# Improving a minibinder against an SRPBCC domain-containing protein

The target is a bacterial SRPBCC domain-containing protein.

Target sequence: MMNMNETKISKAASGKALIVTRDINAPVDAVWRAWTEAELLDQWWAPKPWKAVTKRMDFTEGGQWFYKMTGPDGEGQWCLVDFGTIDPGKSFTATSVFADEDGNKAPGFPNMYWKNEFTATATGTTITVEMSFDSEAELEQIVGMGFKEGFTMALGNLDELLA

Starting minibinder: SELKVREAGPDAEVEYRKLLGLWVIKARVRYEDEELKERLRRRLGRIEGARVMIYFAPDGYLLAYYTVPGDFSEEEVEEIVDEIIRRIREAER

Predicted starting complex, target first:
């Protein structure tokens, strides 16, 4: 049965954050694993036809996820994620940046601060994702690059993965 | 900078603006069959001077998001937009 729930994206009152919510028809343990294991992230994190390809992942406080967002013609963009606080099975924070192939932050792009929360429900899991920035202008740049559409499509991939 | 919008066909448009030292360009093009979808992806997927991510929206639109370095002039970006529009029109033929 197809997941009929929609992704909701709103801007926080500060103008510096996007808040994404979605109900996923899967147990919270499965959703947590999909968000924290590289082999699963590689299958859903990128909007098709793009694919995430993990180079390394250490899901611990202070650990890193380093991966390439790769298009069908071999083009790509490296991303580096530094994990902050982890409350297992419930939430974690992270800071992500666009990077070069050596893991150095790409100049001219924002820091992206993530807070991901996973709440068990009677029918599955509610995810709440806050993606924040140092300024409203940086938020608008990421939105202008297609983040809302891309992340909504990626969450559709997550539904397929966990179906 | 101010958002600019160009028509590329009856169900096709291209928008662009400068945001925080980067030019962003969005092309939105309807496709009615898989042959046109793949032709659009190929023709729009490599534009000199720009990086691109192409998505396939569930409502039958291809979305192409381009970024161009902010040190390009508006005239240079408009040449890129002209080329995108030309490729959309040719793919639809």
């Amino acid at each position: 049965m197809m997941n009929m729930n929609e992704t909701k994206i709103s801007k926080a009152a500060s103008g510096k954050a996007l808040i994404v919510t979605r109900d996923i028809n899967a147990p919270v343990d499965a959703v947590w694993r999909a968000w924290t294991e590289a082999e699963l992230l590689d299958q859903w994190w990128a909007p098709k036809p793009w694919k995430a390809v993990t180079k390394r992942m250490d899901f611990t406080e202070g650990g890193q996820w380093f991966y390439k967002m790769t298009g069908p013609d071999g083009e790509g963009q490296w991303c580096l994620v530094d994990f902050g606080t982890i409350d297992p099975g419930k939430s974690f924070t992270a800071t992500s940046v666009f990077a070069d192939e050596d893991g150095n932050k790409a100049p001219g792009f924002p820091n992206m601060y993530w807070k991901n929360e996973f709440t068990a429900t009677a029918t599955g899991t509610t995810i709440t994702v806050e993606m924040s920035f140092d300024s409203e202008a940086e938020l608008e740049q990421i939105v202008g690059m297609g983040f809302k559409e891309g992340f909504t499509m990626a969450l559709g991939n997550l539904d397929e993965l966990l179906a | 900078s101010e958002l600019k919008v160009r028509e590329a066909g009856p169900d096709a448009e291209v928008e662009y603006r400068k945001l925080l030292g980067l030019w962003v360009i969005k092309a939105r093009v309807r496709y009615e069959d898989e042959e046109l979808k793949e032709r659009l992806r190929r023709r729009l997927g490599r534009i000199e001077g720009a990086r691109v991510m192409i998505y396939f929206a569930p409502d039958g639109y291809l979305l192409a998001y381009y970024t161009v370095p902010g040190d390009f002039s508006e005239e240079e970006v408009e040449e890129i937009v002209d080329e995108i529009i030309r490729r959309i029109r040719e793919a639809e033929r």

All structures and binding effects here are computed predictions, not experimental measurements.

## Round 1

In the starting design, our reference, Leu22 rests on the target's Phe109, and Phe56 on its Pro49. With L22Q/F56L, is the binder predicted to hold on more firmly?

No, less firmly. Gln22 only grazes the target, and the binder's Leu19 loses its hold on target Gln141. Leu56 still meets Pro49 and makes a backbone hydrogen bond with target Lys48. Reduced nonpolar contact may explain the loss, but either mutation could be responsible.

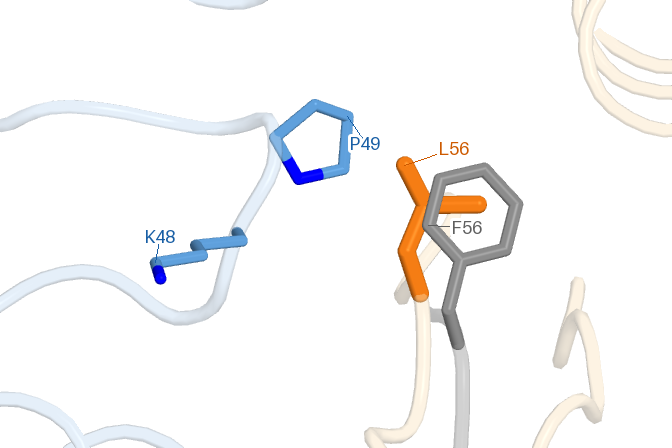
F56L beside target Lys48 and Pro49, with the old side chain gray, the new one orange and target residues blue. Each close-up shows one of several predicted models, with close polar atoms joined by dashes; the text counts only contacts that most of the models share.

## Round 2

The binder's loop residue Leu20 lies against target Ala137, Glu138 and Gln141, while Ile54 skims target residues 48–50. What does L20R/I54L do to predicted binding?

It weakens it greatly, and no reliable bound arrangement emerges. Arginine might seem to suit the nearby glutamates, but perhaps it cannot replace leucine's nonpolar fit against that helix.

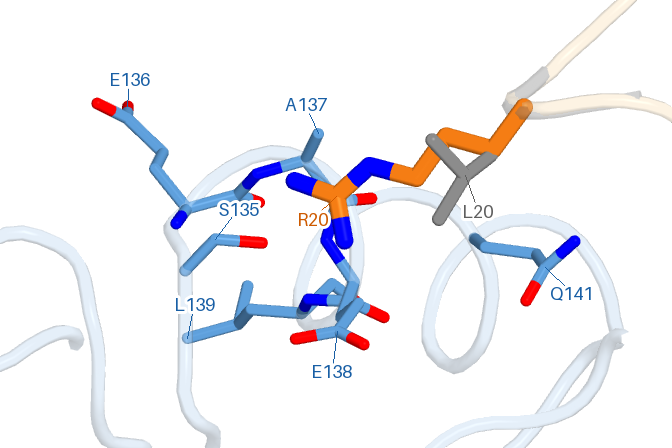
L20R laid onto the reference pose, near target Ala137, Glu138 and Gln141.

## Round 3

The binder's Phe56 touches target Pro49. Its Tyr65 covers target Met145 and Gly146 and hydrogen-bonds to Glu149. What does F56M/Y65L do to the modelled interaction?

It loosens it. Met56 keeps the proline contact, but Leu65 hardly reaches Met145 and Gly146 and cannot make the hydrogen bond. A flat ring probably covers the surface around a glycine better than a short, branched side chain does.

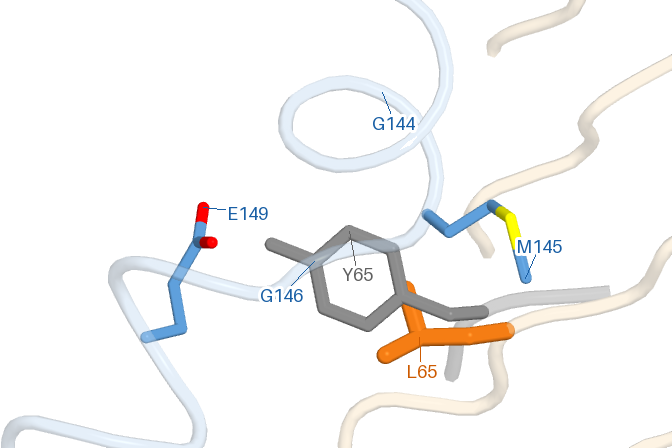
Y65L beside target Met145, Gly146 and Glu149.

## Round 4

The binder's Arg41, on its first helix, touches target Pro72 and forms a salt bridge with Asp73. Tyr65 sits on the target's Met145–Gly146 patch. Is R41Y/Y65R predicted to be affinity-enhancing, affinity-reducing or neutral?

Strongly affinity-reducing, with no dependable pose to inspect. The pair removes a salt bridge and puts a charge on a largely nonpolar patch, and this round alone cannot separate those effects.

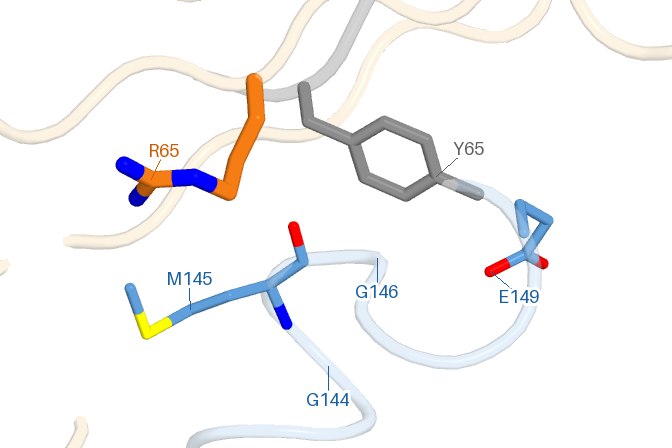
Y65R with target Gly144, Met145, Gly146 and Glu149.

## Round 5

The binder's Leu20 leans on the target helix at Ala137, and Arg41 pairs with target Asp73. Would you expect L20I/R41I to loosen the hold?

Yes, the predicted hold loosens sharply, and the binder's placement becomes uncertain. Isoleucine branches close to the backbone, which may fit poorly at 20, and it offers no polar group at 41.

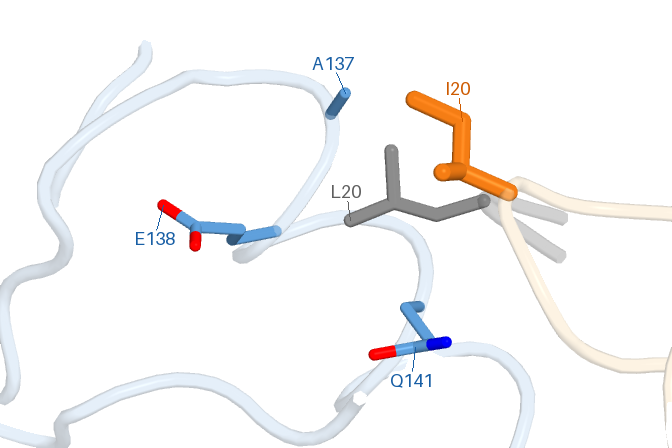
L20I laid onto the reference pose, near target Ala137, Glu138 and Gln141.

## Round 6

The binder's Arg41 bridges to target Asp73, and the hydroxyl of Tyr65 bonds to target Glu149. With R41Y/Y65F, is the binder predicted to hold on more firmly?

Yes, far more firmly, and this becomes the reference. Tyr41 keeps the Pro72 contact and hydrogen-bonds to target Glu75. Phe65 lies across Met145, Gly146 and Glu149, and the binder's Leu63 now reaches target Met153.

Round 4 differs only at 65, so phenylalanine is strongly favored over arginine there, probably because the patch suits a nonpolar ring. How the gain over the start divides between the two mutations is unknown.

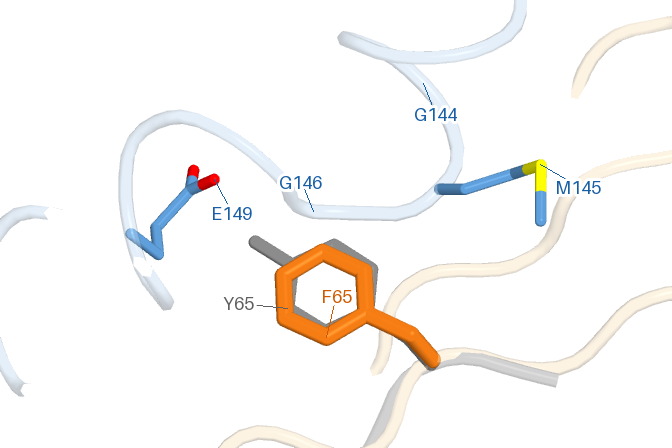
Y65F beside target Met145, Gly146 and Glu149.

## Round 7

The binder's Arg46 is a loop residue with no stable target contact, while Met53 presses on target Trp50. What does R46F/M53L do to predicted binding?

It weakens it. Phe46 finds no partner either, and Leu53 touches target Met145 instead of Trp50. Methionine's longer, flexible chain may be what reaches the tryptophan.

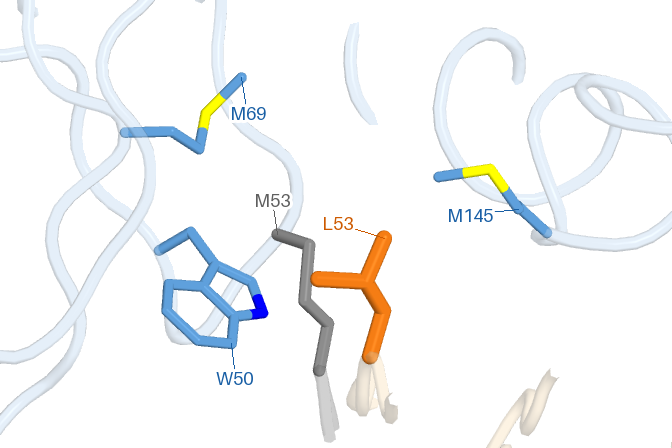
M53L among target Trp50, Met69 and Met145.

## Round 8

The binder's Arg51 hydrogen-bonds to target Gln77 and the backbone of Gly76, and Ala57 touches target Met153. What does R51K/A57V do to the modelled interaction?

It loosens it. Lys51 keeps only the hydrogen bond to Gln77, while Val57 still meets Met153. The binder also loses its bond from Tyr41 to Glu75, and the Trp50 contacts of Ile54 and Tyr55. Lysine may be unable to match arginine's broad hydrogen-bonding group, or valine may nudge the strand.

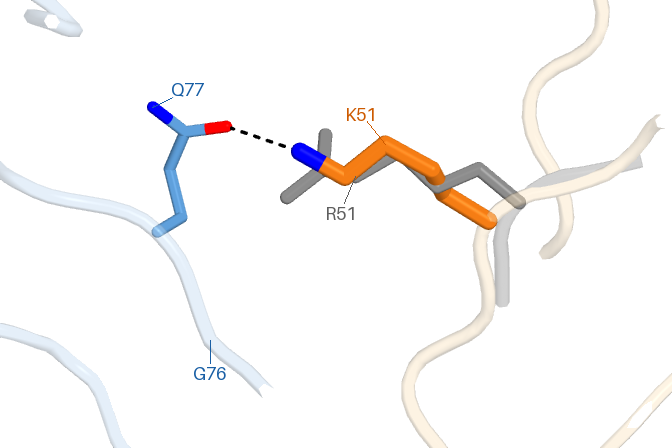
R51K beside target Gly76 and Gln77.

## Round 9

The binder's Leu22 contacts target Phe109 and Gln141, and Ile54 makes a backbone hydrogen bond to target Trp50. Is L22F/I54L predicted to be affinity-enhancing, affinity-reducing or neutral?

Neutral, so the reference stays. Phe22 trades Phe109 for target Glu140, and Leu54 preserves the backbone bond. Since I54L is tolerated here, L20R looks the likelier culprit in round 2, although the background differs.

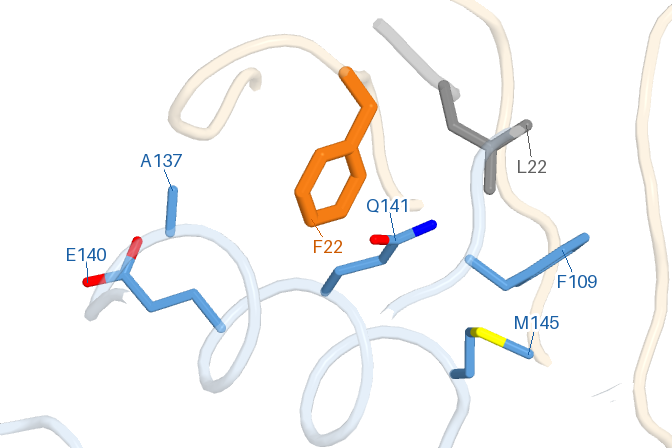
L22F near target Phe109, Glu140 and Gln141.

## Round 10

The binder's Ala57 sits against target Met153, and Phe65 spans target Met145, Gly146 and Glu149. Would you expect A57M/F65Y to loosen the hold?

Yes, the predicted loss is large. Tyr65 regains its hydrogen bond to Glu149, but Met57 makes no lasting contact. The binder's Lys26 loses a salt bridge to Glu149, and Leu63 leaves Met153. Methionine may be too bulky at 57, or the hydroxyl may compete with Lys26 for the glutamate.

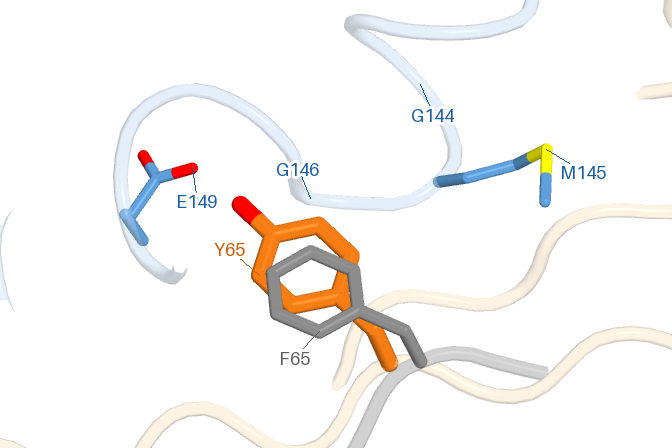
F65Y beside target Met145, Gly146 and Glu149.

## Round 11

The binder's Arg51 bonds to target Gly76 and Gln77, and Ala57 meets target Met153. With R51E/A57V, is the binder predicted to hold on more firmly?

No, much less firmly. Glu51 has no stable contact, Val57 only brushes Met153, and the binder's Phe56 loses its backbone bond to target Lys48. Round 8 also carried A57V and lost less, so glutamate is poorer than lysine at 51. It cannot donate a hydrogen bond to a backbone carbonyl, and the target's acidic Asp73 and Glu75 may repel it.

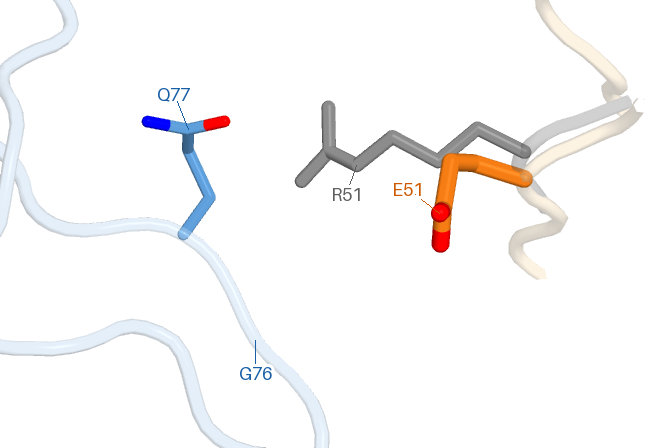
R51E beside target Gly76 and Gln77.

## Round 12

The binder's Ile54 bonds through its backbone to target Trp50, and Ala57 touches target Met153. What does I54T/A57R do to predicted binding?

It weakens it greatly. Thr54 loses that bond, Arg57 finds no steady partner, and Phe56's backbone bond to target Lys48 disappears. The binder's strand seems to loosen from the target loop. Every larger residue tried at 57 has accompanied a loss, suggesting limited room, though none was tested alone.

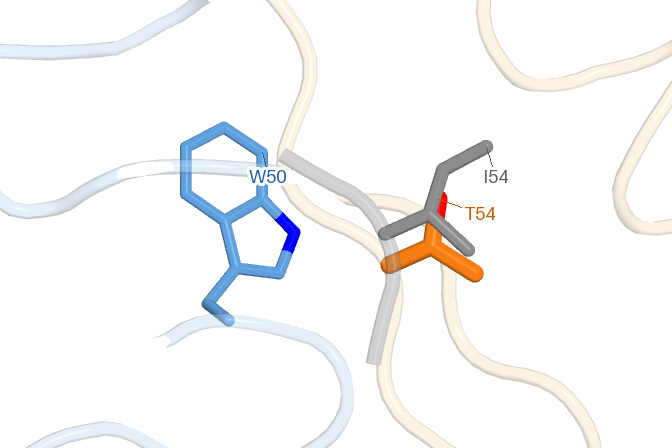
I54T beside target Trp50.

## Round 13

The binder's Leu22 touches target Phe109 and Gln141. Its Tyr55 nestles among target Pro47, Trp50, Gly150 and Met153. What does L22Q/Y55F do to the modelled interaction?

It tightens it, and both mutations join R41Y/Y65F in the reference. Phe55 keeps the tyrosine's contacts and adds target Gly146, plausibly because this nonpolar pocket has little use for a hydroxyl. Gln22 stays against Gln141 and hydrogen-bonds to the backbone of target Glu140. L22Q was also part of the loss in round 1, where that bond was absent, so its value may depend on its surroundings.

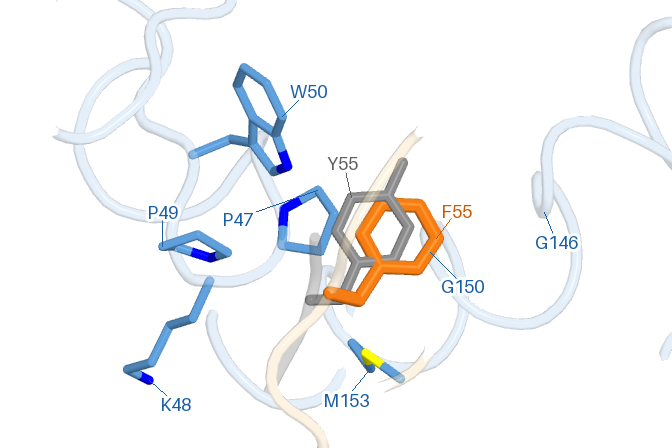
Y55F among target Pro47, Trp50, Gly146, Gly150 and Met153.

## Round 14

On the binder's first helix, Lys37 has no regular target contact and Arg42 only skims target Asp73. Is K37A/R42K predicted to be affinity-enhancing, affinity-reducing or neutral?

Neutral, and the reference is unchanged. Ala37 stays clear of the target, and Lys42 skims Asp73 as arginine did. Both positions appear peripheral.

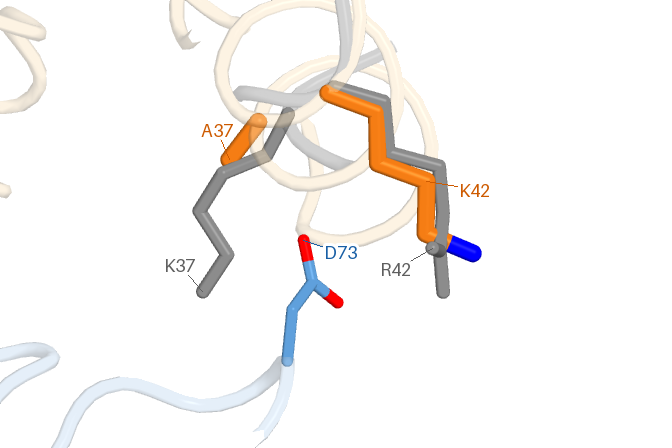
R42K and K37A with target Asp73.

## Round 15

The binder's Val24 rests on target Gly144. Its Tyr41 touches target Pro49 and Pro72 and hydrogen-bonds to Glu75. Would you expect V24Y/Y41M to loosen the hold?

Yes, the predicted hold is much looser. Met41 keeps both proline contacts but lacks the Glu75 bond. Tyr24 adds a contact with target Gln141, while the binder's Leu20 slips off target Glu136. The missing bond or crowding at 24 could each contribute.

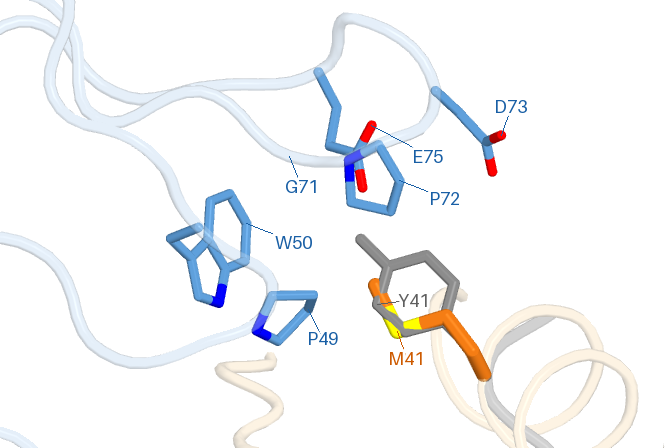
Y41M near target Pro49, Pro72 and Glu75.

## Round 16

The binder's Phe56 lies along target Lys48 and Pro49, and Phe65 covers target Met145, Gly146 and Glu149. With F56Y/F65R, is the binder predicted to hold on more firmly?

No, less firmly, and the pose shifts. Tyr56 keeps the old contacts, but Arg65 retains only Met145 and forms no salt bridge with Glu149. The bond from Tyr41 to target Glu75 also goes. As in round 4, arginine seems a poor substitute for a ring at 65.

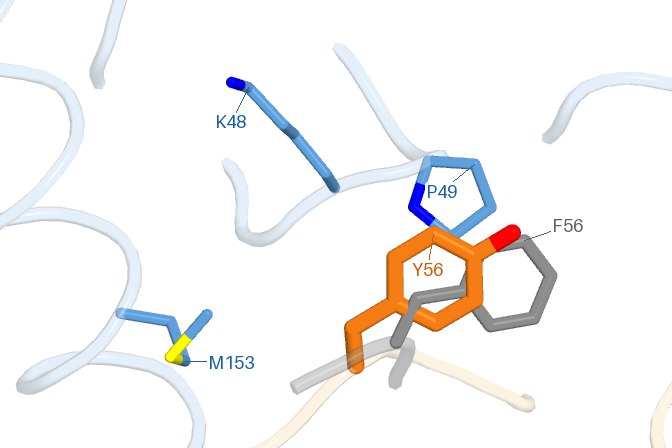
F56Y with target Lys48, Pro49 and Met153.

## Round 17

The binder's Phe55 fills the pocket by target Trp50, and both it and Phe65 touch target Gly146. What does F55Y/F65L do to predicted binding?

It weakens it greatly. Tyr55 stays in the pocket but loses Gly146, while Leu65 makes only glancing contact with Met145 and Gly146, as in round 3. Uncovering this stretch of the target from both positions is a likely cause.

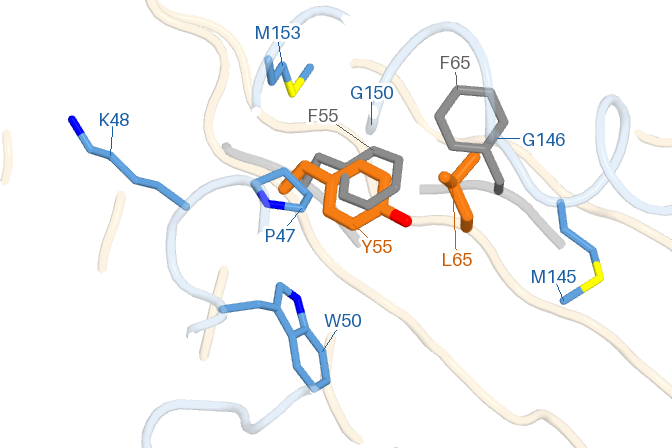
F55Y and F65L around target Trp50, Met145, Gly146 and Met153.

## Round 18

The binder's Lys26 forms a salt bridge with target Glu149, and Tyr41 hydrogen-bonds to target Glu75. What does K26L/Y41F do to the modelled interaction?

It loosens it. Leu26 has no stable contact. Phe41 keeps target Pro49 and Pro72 and adds Trp50, but has no hydroxyl for Glu75. The extra packing apparently does not repay the loss of polar links to these glutamates.

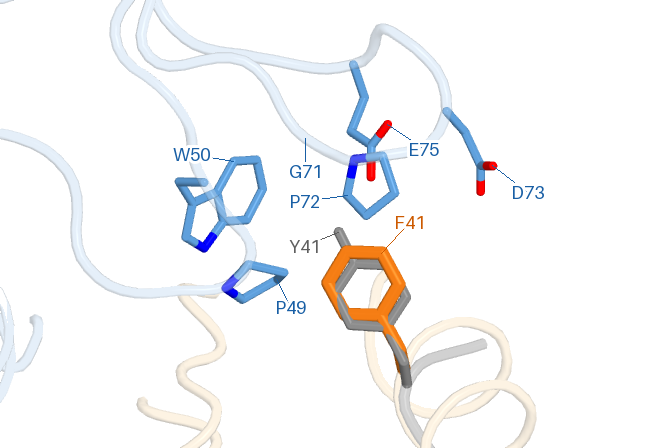
Y41F near target Pro49, Trp50, Pro72 and Glu75.

## What this target wants

The best design is the round 13 reference, carrying L22Q/R41Y/Y55F/Y65F. It is predicted to bind far better than the start, with a confidently modelled interface.

Final sequence: SELKVREAGPDAEVEYRKLLGQWVIKARVRYEDEELKERLYRRLGRIEGARVMIFFAPDGYLLAFYTVPGDFSEEEVEEIVDEIIRRIREAER

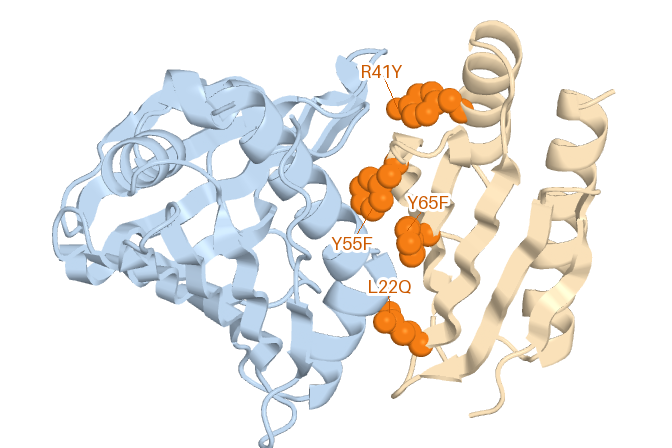
The final complex, with the target pale blue, the binder pale orange and the mutated side chains as orange spheres.

The predictions favor a nonpolar center on the binder's strands: Phe55 in the pocket lined by target Pro47, Trp50 and Met153, and Phe65 over Met145, Gly146 and Glu149. The binder's Met53 and Leu63 add packing on Trp50 and Met153. Its residues 54 and 56 bond backbone to backbone or to Trp50 along the target's 48–50 loop, with isoleucine or leucine tolerated at 54 and phenylalanine retained at 56.

Around that center, they favor polar groups with specific partners: binder Tyr41 for target Glu75, Lys26 for Glu149, and Gln22 for the Glu140 backbone. The binder's Leu20 and Val24 supply compact packing on the target's helix, and Arg51, finally resting on target Phe109, is best kept. Binder positions 37 and 42 appear tolerant.

Because mutations came in pairs, most individual preferences remain inferences. With that caution, the predictions argue against leucine or arginine at binder position 65, glutamate at 51, larger residues at 57, arginine or isoleucine at 20, and removing the hydroxyl of Tyr41.